# Tuning a nanobody against a Devosia polyketide cyclase

The nanobody covers a largely hydrophobic patch of strands and loops on a polyketide cyclase from Devosia, bordered by charged side chains and the glutamines of a helix. Its CDR3 loop lies across the patch, with CDR1, CDR2 and framework residues touching the surface alongside.

Target sequence: MTTDDTVRIEDTLAWRFAGEGRLDPSAPVAASGHIEIARAPEVVWRLLHDVTNWPDIRADVQDVVVLDGGAFTWSAGPIPVRSRFVLTEPGCTLTWCTLAAGLEAVHVYHFEAVGSGTRLDAAESMSGPLAGPAISSAQLQSQIASWLEGIKALAETR

Starting nanobody: DVQLVESGGGLVQPGGSLRLSCAASGFTSSIKLLGWFRQAPGKEREFIGAISLSDGSTFYAVSVKGRFTISRDNSKNTLYLQMNSLRPEDTAVYYCAAIIGATGRSLPSYYWGQGTLVTVSS

Here is the predicted structure of the unmutated complex.
């Protein structure tokens, strides 16, 4: 019998799906998007993998703390968030899972060379009691688009 | 400005019941849900449940479903958490929250109360 201690991120379905490089097919909320970035895939990948860049991508990301084993914590505005990178294939694939207040997310990112630049494909699924009630697939789509634009802007200015 | 003030915490025996209240004011149209969270010592803040301001639908974490009930008194802008069949693992500081739906961010935003302590112990 498990205690009612905090759920470890590596014990979640989101962690398993991130490790399989795919979204949770039963998640009530899912969206995807893509963008072309005028920088090499390795550059874009390392920019995103370094979570200390995230506040420069979107200002509502705050209080980033890097932990062992690909784990990191951060705040989405006032909301504490735990995340963990799972697949880290430089220049090719980056997946992570996220636990926050009533939400559990899987993120699947693929990087493909297009000429001297990158096509970045991003997909995300969300489950948990607040998936739907607090965020819809349409809202998630808009957030992914805004996030991708932020990555592009940062990558292309440096 | 959103103001949230929790009350009703205290010491209760296992198997007992307790009702928490949250006086809420200063709402904007961007607030979609009112909810309860808890944080046990050394653990991160955990979602318990929420109620929709638009249609009154309720949502619960699996760990409390069937034992806890969220309700709202619209005339008093008061959110309630009825906790039944309490267990030692329910010991935590309980927070009221106003939940802004996702608005260009990957996650919802929240306003928090100061919290009220619930201790379940014999």
């Amino acid at each position: 019998m498990t205690t009612d201690d905090t759920v470890r991120i590596e014990d979640t379905l989101a962690w398993r799906f991130a490790g399989e490089g795919r979204l949770d097919p039963s998640a009530p909320v899912a969206a995807s998007g893509h963008i072309e970035i005028a920088r090499a895939p390795e550059v874009v990948w390392r920019l995103l993998h370094d979570v200390t860049n995230w506040p420069d991508i979107r200002a509502d990301v705050q209080d980033v703390v890097v932990l062992d084993g690909g784990a990191f914590t951060w705040s989405a505005g006032p909301i504490p968030v735990r995340s963990r990178f799972v697949l880290t294939e430089p220049g090719c694939t980056l997946t992570w899972c996220t636990l926050a207040a009533g939400l559990e997310a899987v993120h699947v990112y693929h990087f493909e060379a297009v000429g001297s630049g990158t096509r970045l494909d991003a997909a995300e699924s969300m489950s948990g009691p607040l998936a739907g009630p607090a965020i819809s697939s349409a809202q998630l789509q808009s957030q992914i688009a805004s996030w991708l634009e932020g990555i592009k802007a940062l990558a292309e200015t440096r | 400005d959103v103001q949230l003030v929790e009350s009703g915490g205290g010491l209760v025996q296992p198997g007992g019941s307790l009702r928490l209240s949250c006086a809420a004011s200063g709402f904007t149209s961007s607030i979609k849900l009112l909810g309860w969270f808890r944080q046990a010592p050394g653990k991160e803040r955990e979602f318990i449940g929420a109620i929709s301001l638009s249609d009154g639908s309720t949502f619960y974490a699996v760990s409390v479903k069937g034992r806890f009930t969220i309700s709202r008194d619209n005339s008093k802008n008061t959110l309630y958490l009825q906790m039944n069949s309490l267990r030692p693992e329910d010991t935590a500081v309980y927070y009221c929250a106003a939940i802004i739906g996702a608005t260009g961010r990957s996650l919802p935003s929240y306003y928090w109360g100061q919290g009220t302590l619930v201790t379940v112990s014999s």

All structures and changes in binding described here are computed predictions, not measurements. Each variant is made from, and compared with, the best design so far.

## 1. G101W

G101W in CDR3 is predicted to impair binding severely. The glycine only grazes target Ala134, and with tryptophan the nanobody cannot be placed reliably. The loop in its present form may struggle to accommodate the ring.

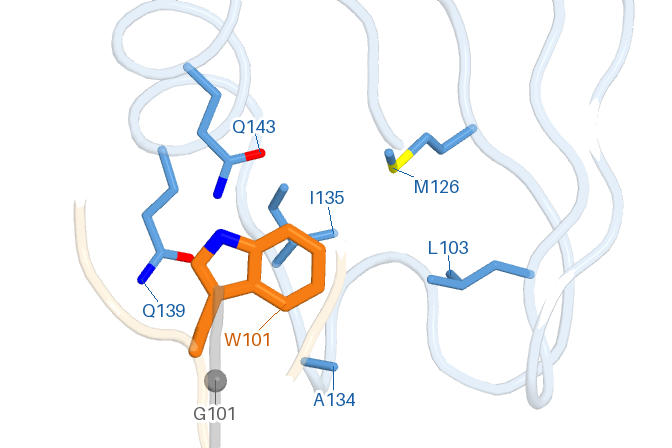
G101W near target Ala134, Ile135 and Gln139, with the old side chain gray, the new one orange and target residues blue. These views use one predicted model apiece and draw its polar contacts as dashes; some don't hold up in repeat predictions, and the text doesn't count them.

## 2. S106M

With S106M, predicted binding is stronger. This CDR3 position trades a backbone hydrogen bond to target Gln143 for one to Asp60, and now packs against target Arg58, Val61, Trp74 and Trp147. Methionine probably fills a hydrophobic recess beyond serine's reach. Nearby, binder Thr103 gains a hydrogen bond to target Gln139. The replacement is kept.

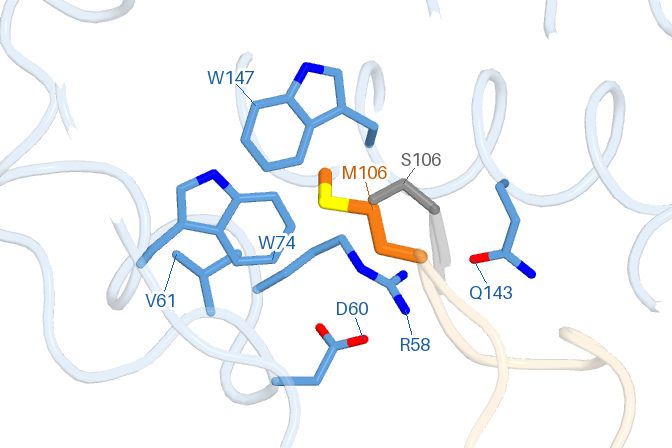
S106M among target Arg58, Val61, Trp74 and Trp147.

## 3. L107M/Y110L

The predicted effect of L107M/Y110L is strongly negative. Beforehand, binder Leu107 rests on target Trp74 and Ala76, and binder Tyr110 on target Ile79; afterwards, no dependable complex emerges. Both new residues are hydrophobic, so shape may matter, though neither can be blamed alone.

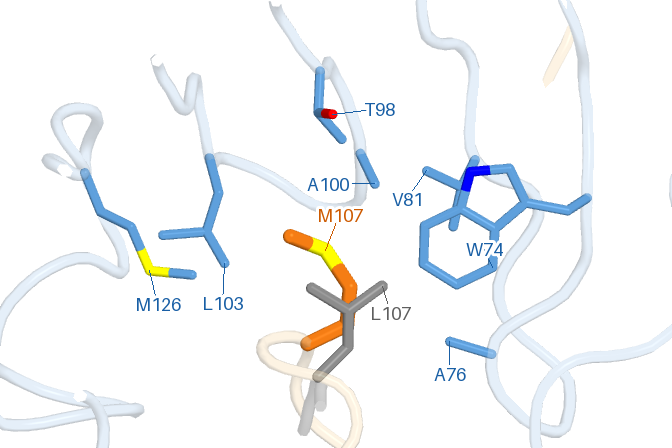
L107M with target Trp74, Ala76 and Val81.

## 4. K32F

K32F in CDR1 is computed to be unfavorable. Lysine brushes target Pro133, while phenylalanine brushes target Gln139. Such marginal contacts do not explain the loss.

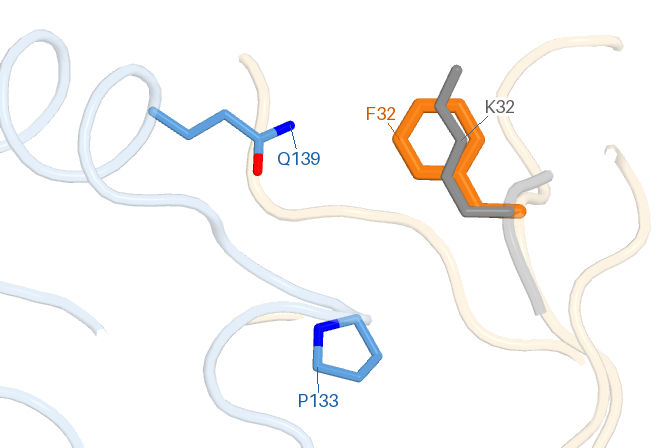
K32F beside target Pro133 and Gln139.

## 5. L33V/G101S/G104S

Computed binding goes down sharply with L33V/G101S/G104S. In CDR1, the shorter Val33 keeps target Pro133 but loses Ala134, while the serines add little. Binder Ala102 also loses its backbone hydrogen bond to target Ala134 and its packing on Ile135. A loosened hold on that target loop is a plausible cause.

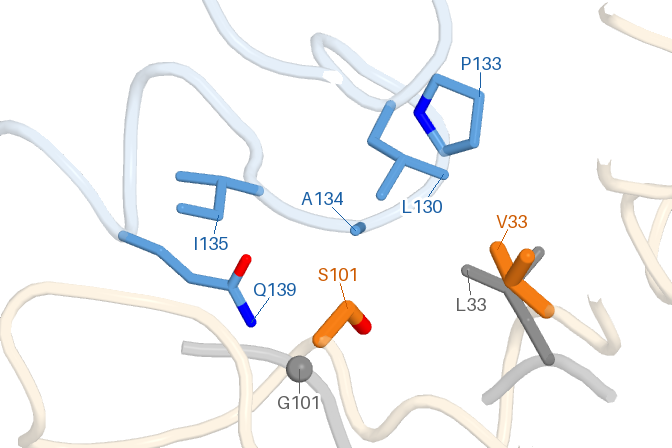
L33V and G101S near target Pro133, Ala134 and Ile135.

## 6. T103V/G104D

T103V/G104D leaves predicted binding about the same. In CDR3, the hydrogen bond from Thr103 to target Gln139 gives way to a backbone bond to Gln143, perhaps an even trade. Binder position 104 keeps its backbone bond to target Arg58. The pair is not carried forward.

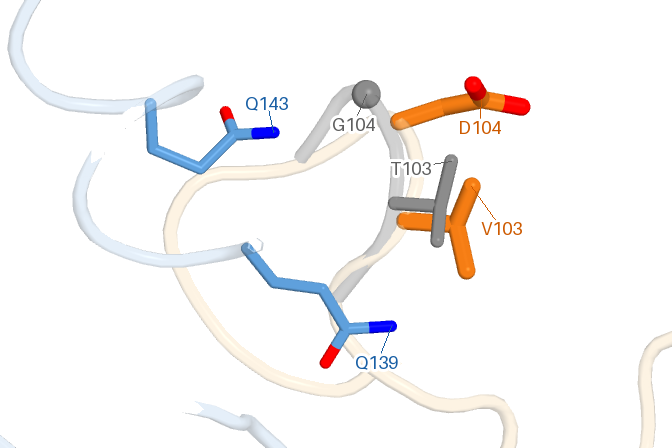
T103V and G104D with target Gln139 and Gln143.

## 7. G101M

The predicted effect of G101M is neutral, and glycine stays. Methionine turns glancing contacts into packing on target Pro133, Ala134, Ile135 and Gln139. However, binder Met106 loses touch with target Val61, which may offset the gain.

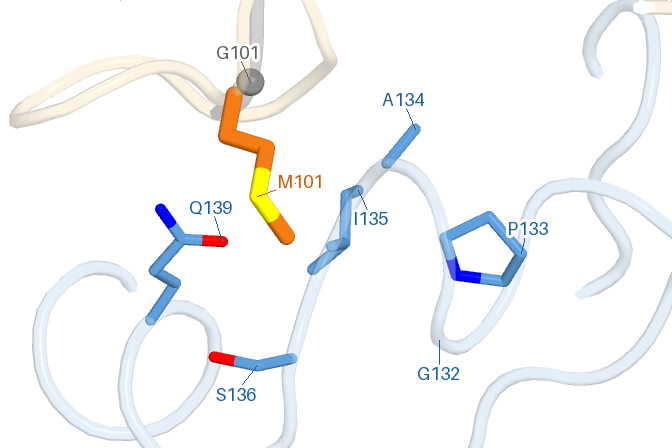
G101M alongside target Pro133, Ala134, Ile135 and Gln139.

## 8. F59Y/G101E

F59Y/G101E is predicted to improve binding. In CDR2, Tyr59 retains phenylalanine's contact with target Pro133 and adds Pro129. Binder Glu101 packs on target Ala134 and Gln139, which glycine hardly reached, and hydrogen-bonds to the glutamine, whose amide is a natural partner for a carboxylate. Either replacement could be responsible, and both are kept.

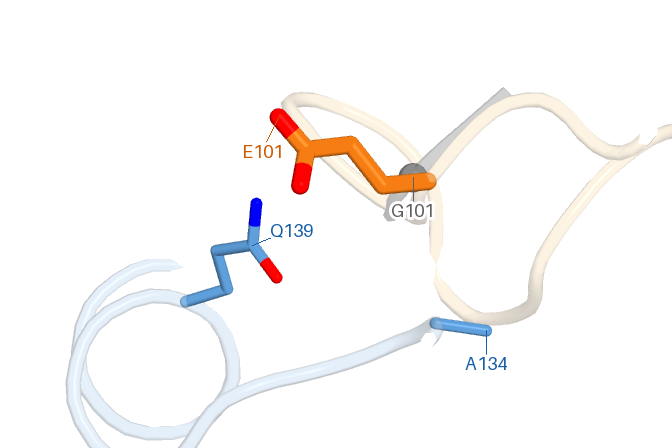
G101E next to target Ala134 and Gln139.

## 9. L33T/A102Q

Predicted binding is weaker with L33T/A102Q. Binder position 33 exchanges packing on target Pro133 and Ala134 for a hydrogen bond to the proline's backbone. Binder Gln102 bonds through its backbone to target Gln139, giving up alanine's backbone pairing with Ala134 and packing on Ile135. The new contacts apparently do not repay the lost fit.

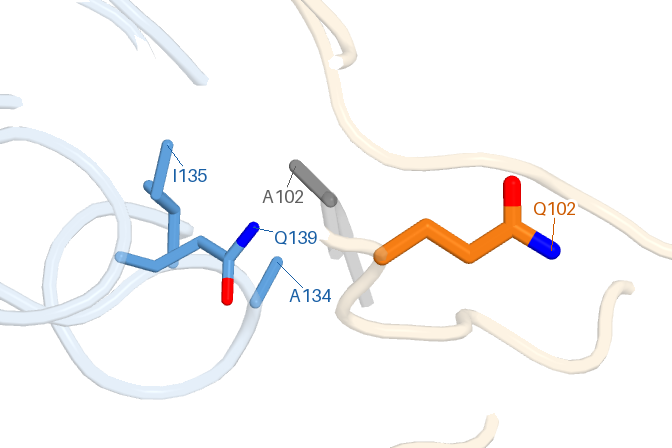
A102Q with target Ala134, Ile135 and Gln139.

## 10. Y59F/Y110F

Y59F/Y110F, which strips the hydroxyl from both tyrosines, is computed to be unfavorable. Binder position 59 loses target Pro129 while keeping Pro133, and binder position 110 still touches target Ile79. That points toward Y59F without isolating it.

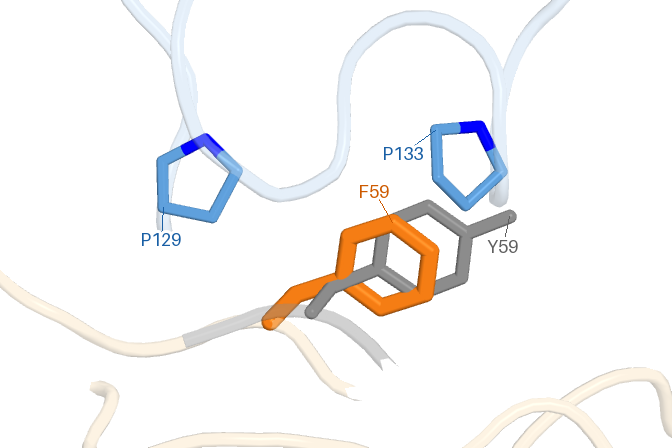
Y59F beside target Pro129 and Pro133.

## 11. L107K

L107K has a strongly negative predicted effect. The leucine nestles among target Trp74, Ala76, Val81 and Ala100, whereas lysine yields no trustworthy binding arrangement. Burying a charge among these nonpolar side chains is probably too costly.

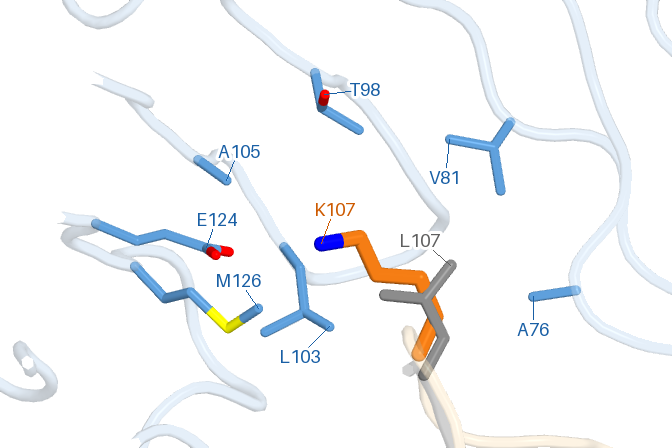
L107K amid target Ala76, Val81, Leu103 and Met126.

## 12. I100V/T103G/G104D

Computed binding goes up with I100V/T103G/G104D, making this the best design so far. Binder position 100 has no lasting target contact before or after. Binder Gly103 swaps threonine's bond to target Gln139 for a backbone bond to Gln143, and binder Asp104 retains the backbone bond to target Arg58. Binder Leu107 also gains target Ile79.

The neutral T103V/G104D made the same bonds at those positions, so they do not explain the gain. Glycine's flexibility or the smaller valine may help the loop settle.

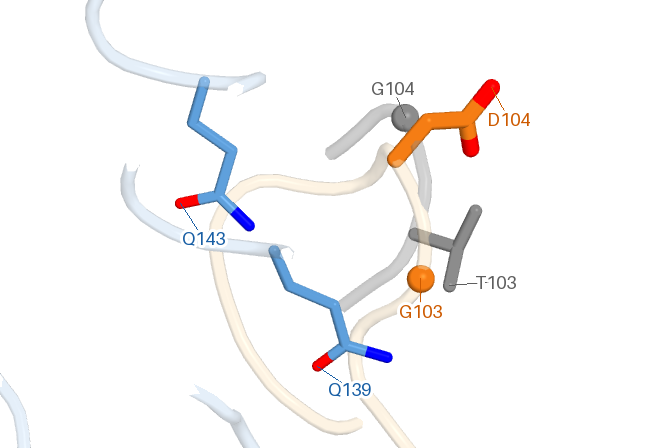
T103G and G104D near target Gln139 and Gln143.

## 13. E101M/A102F/R105W

E101M/A102F/R105W is predicted to impair binding greatly. Binder Met101 packs on target Ile135 and Gln139 but lacks glutamate's hydrogen bond, while binder Trp105 preserves arginine's backbone bond to target Gln143. Binder Phe102 loses alanine's hold on target Ala134 and Ile135, suggesting that this spot has little room for a ring.

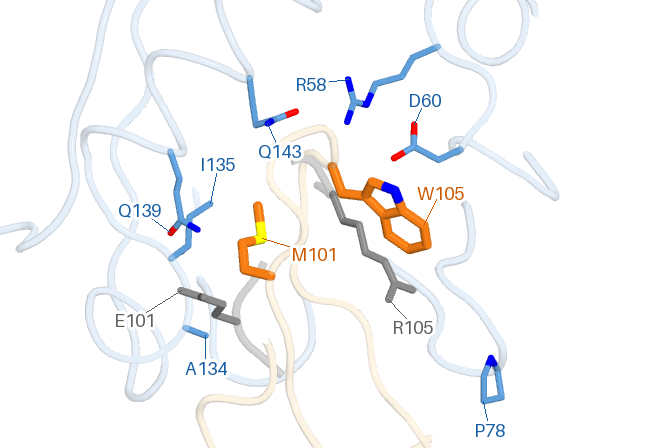
E101M and R105W with target Arg58, Asp60, Ile135 and Gln139.

## 14. E101W/Y110F

The predicted effect of E101W/Y110F is negative. Binder Trp101 still hydrogen-bonds to target Gln139 and spreads over Pro133 through Ser136. Binder Phe110 adds target Ala101 and Leu130 to the Ile79 contact. Packing increases, so the contacts leave this result unexplained.

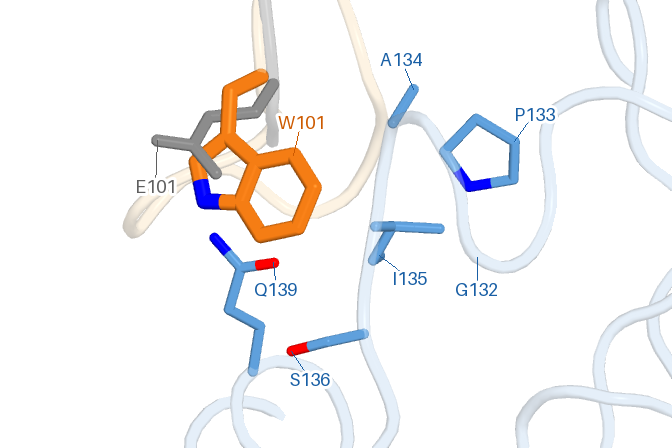
E101W along target Pro133 through Ser136 and Gln139.

## 15. L33D/S109R/Y110F

Predicted binding is much weaker with L33D/S109R/Y110F. Binder Asp33 only skims target Pro133, where leucine packed on both it and Ala134. In CDR3, Arg109 loses serine's faint contact with target Ile79, while Phe110 again adds target Ala101 and Leu130. Putting a charge in place of leucine's nonpolar packing is a likely contributor.

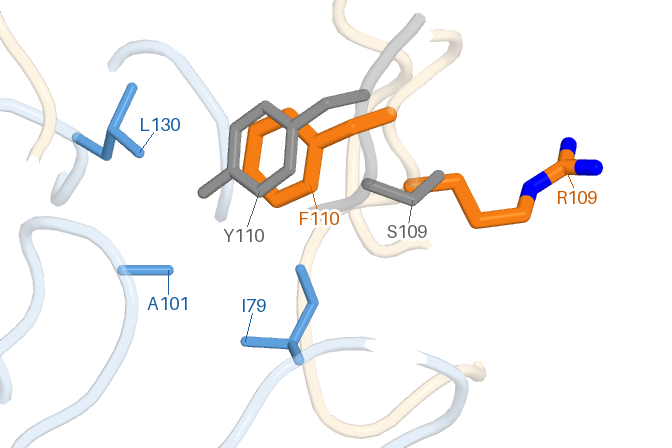
S109R and Y110F near target Ile79, Ala101 and Leu130.

## 16. Y59F/E101P/M106S

Y59F/E101P/M106S is computed to be highly unfavorable. Binder Phe59 keeps both target prolines, but binder Pro101 trades the bond to target Gln139 for contact with Ala134. Binder Ser106 offers only a backbone bond to target Gln143 in place of methionine's packing on Arg58, Asp60, Val61 and Trp74. The nanobody shifts, and its residues 104 and 105 lose their backbone bonds, plausibly because the loop is both unanchored and stiffened.

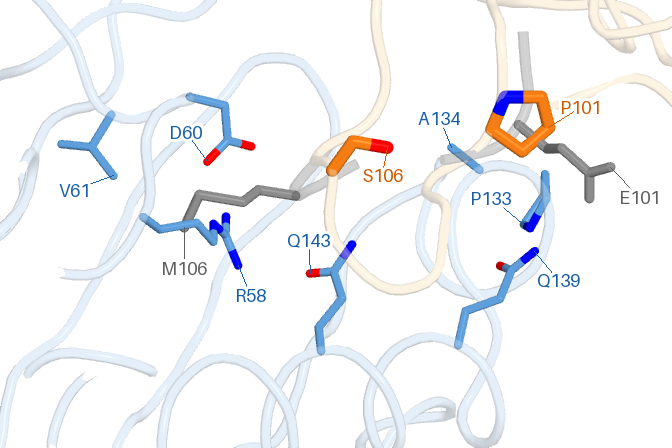
E101P and M106S with target Arg58, Val61, Ala134 and Gln143.

## 17. L33R/Y59G/L107F

Computed binding goes down steeply with L33R/Y59G/L107F. Binder Arg33 loses target Ala134, and binder Gly59 forfeits the ring that covered target Pro129 and Pro133. Binder Phe107 gains target Trp74, Val81 and Leu103 while losing Ile79. Lost packing on the proline-bearing loop may dominate, though the larger ring could also fit poorly.

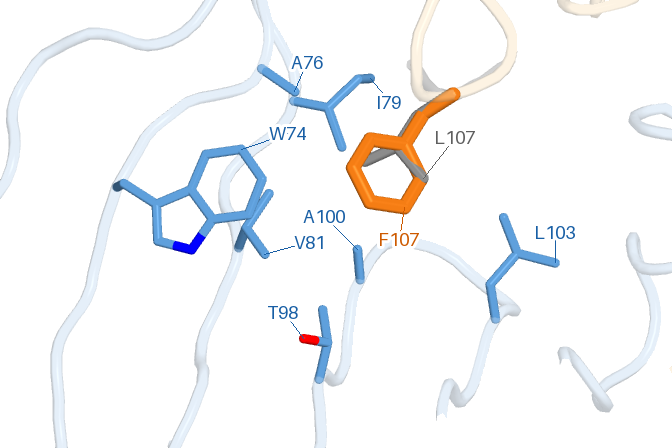
L107F among target Trp74, Ala76, Val81 and Leu103.

## 18. R105G

R105G is predicted to impair binding. Arginine's backbone hydrogen bond to target Gln143 disappears, leaving only light contact with it, Arg58 and Asp60. Since glycine has the same backbone atoms, the side chain may help by holding CDR3 in shape.

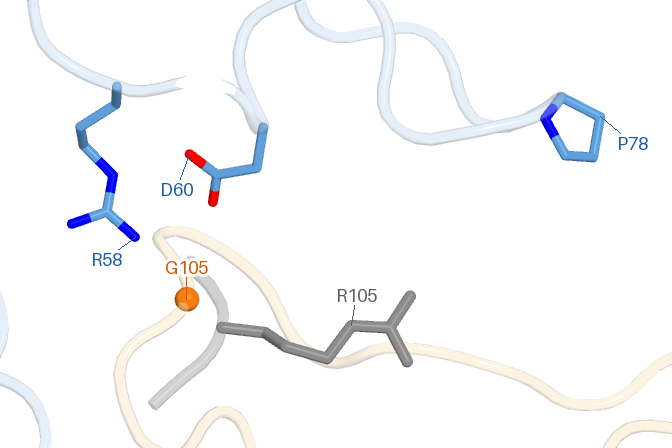
R105G near target Arg58, Asp60 and Pro78.

## What this target wants from a binder

The overall best is variant 12, carrying F59Y/I100V/G101E/T103G/G104D/S106M, with much stronger predicted binding than the starting nanobody.

Final sequence: DVQLVESGGGLVQPGGSLRLSCAASGFTSSIKLLGWFRQAPGKEREFIGAISLSDGSTYYAVSVKGRFTISRDNSKNTLYLQMNSLRPEDTAVYYCAAIVEAGDRMLPSYYWGQGTLVTVSS

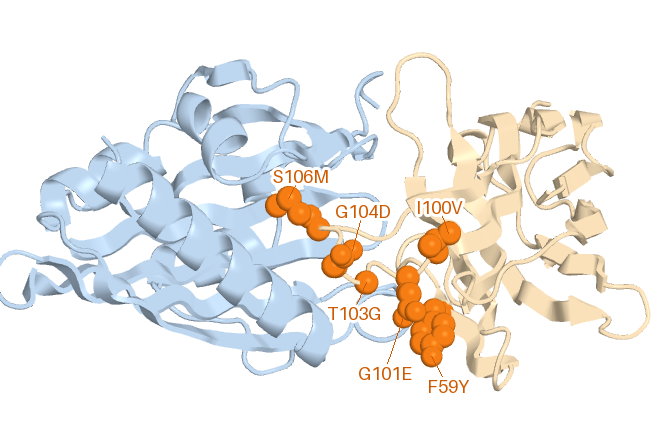
The final complex, with the target pale blue, the binder pale orange and side chains that differ from the start as orange spheres.

The predictions favor hydrophobic anchors in CDR3. Binder Met106, the only gain traced to a single replacement, reaches target Val61 and Trp74, and binder Leu107 sits against target Ala76, Ile79 and Ala100. The binder's Pro108 and Tyr110 extend this packing.

Along the target loop from Pro129 to Ile135, they favor leucine at binder position 33, tyrosine at 59 and a small alanine at 102 that pairs backbone to backbone, although this evidence comes from combined replacements. At the polar rim, the favored design has Glu101 bonding to target Gln139, and Gly103, Asp104 and Arg105 presenting their backbones to target Gln143 and Arg58. The framework contributes aromatic packing through Phe37 and Phe47 and salt bridges through Lys43 and Glu44, none of them varied here.

The predictions argue against lysine at binder position 107 and glycine at 105. Less directly, they disfavor shortening Met106, polar or charged residues at 33, bulk at 102 and tryptophan at 101, where extra contact is no guarantee of stronger predicted binding.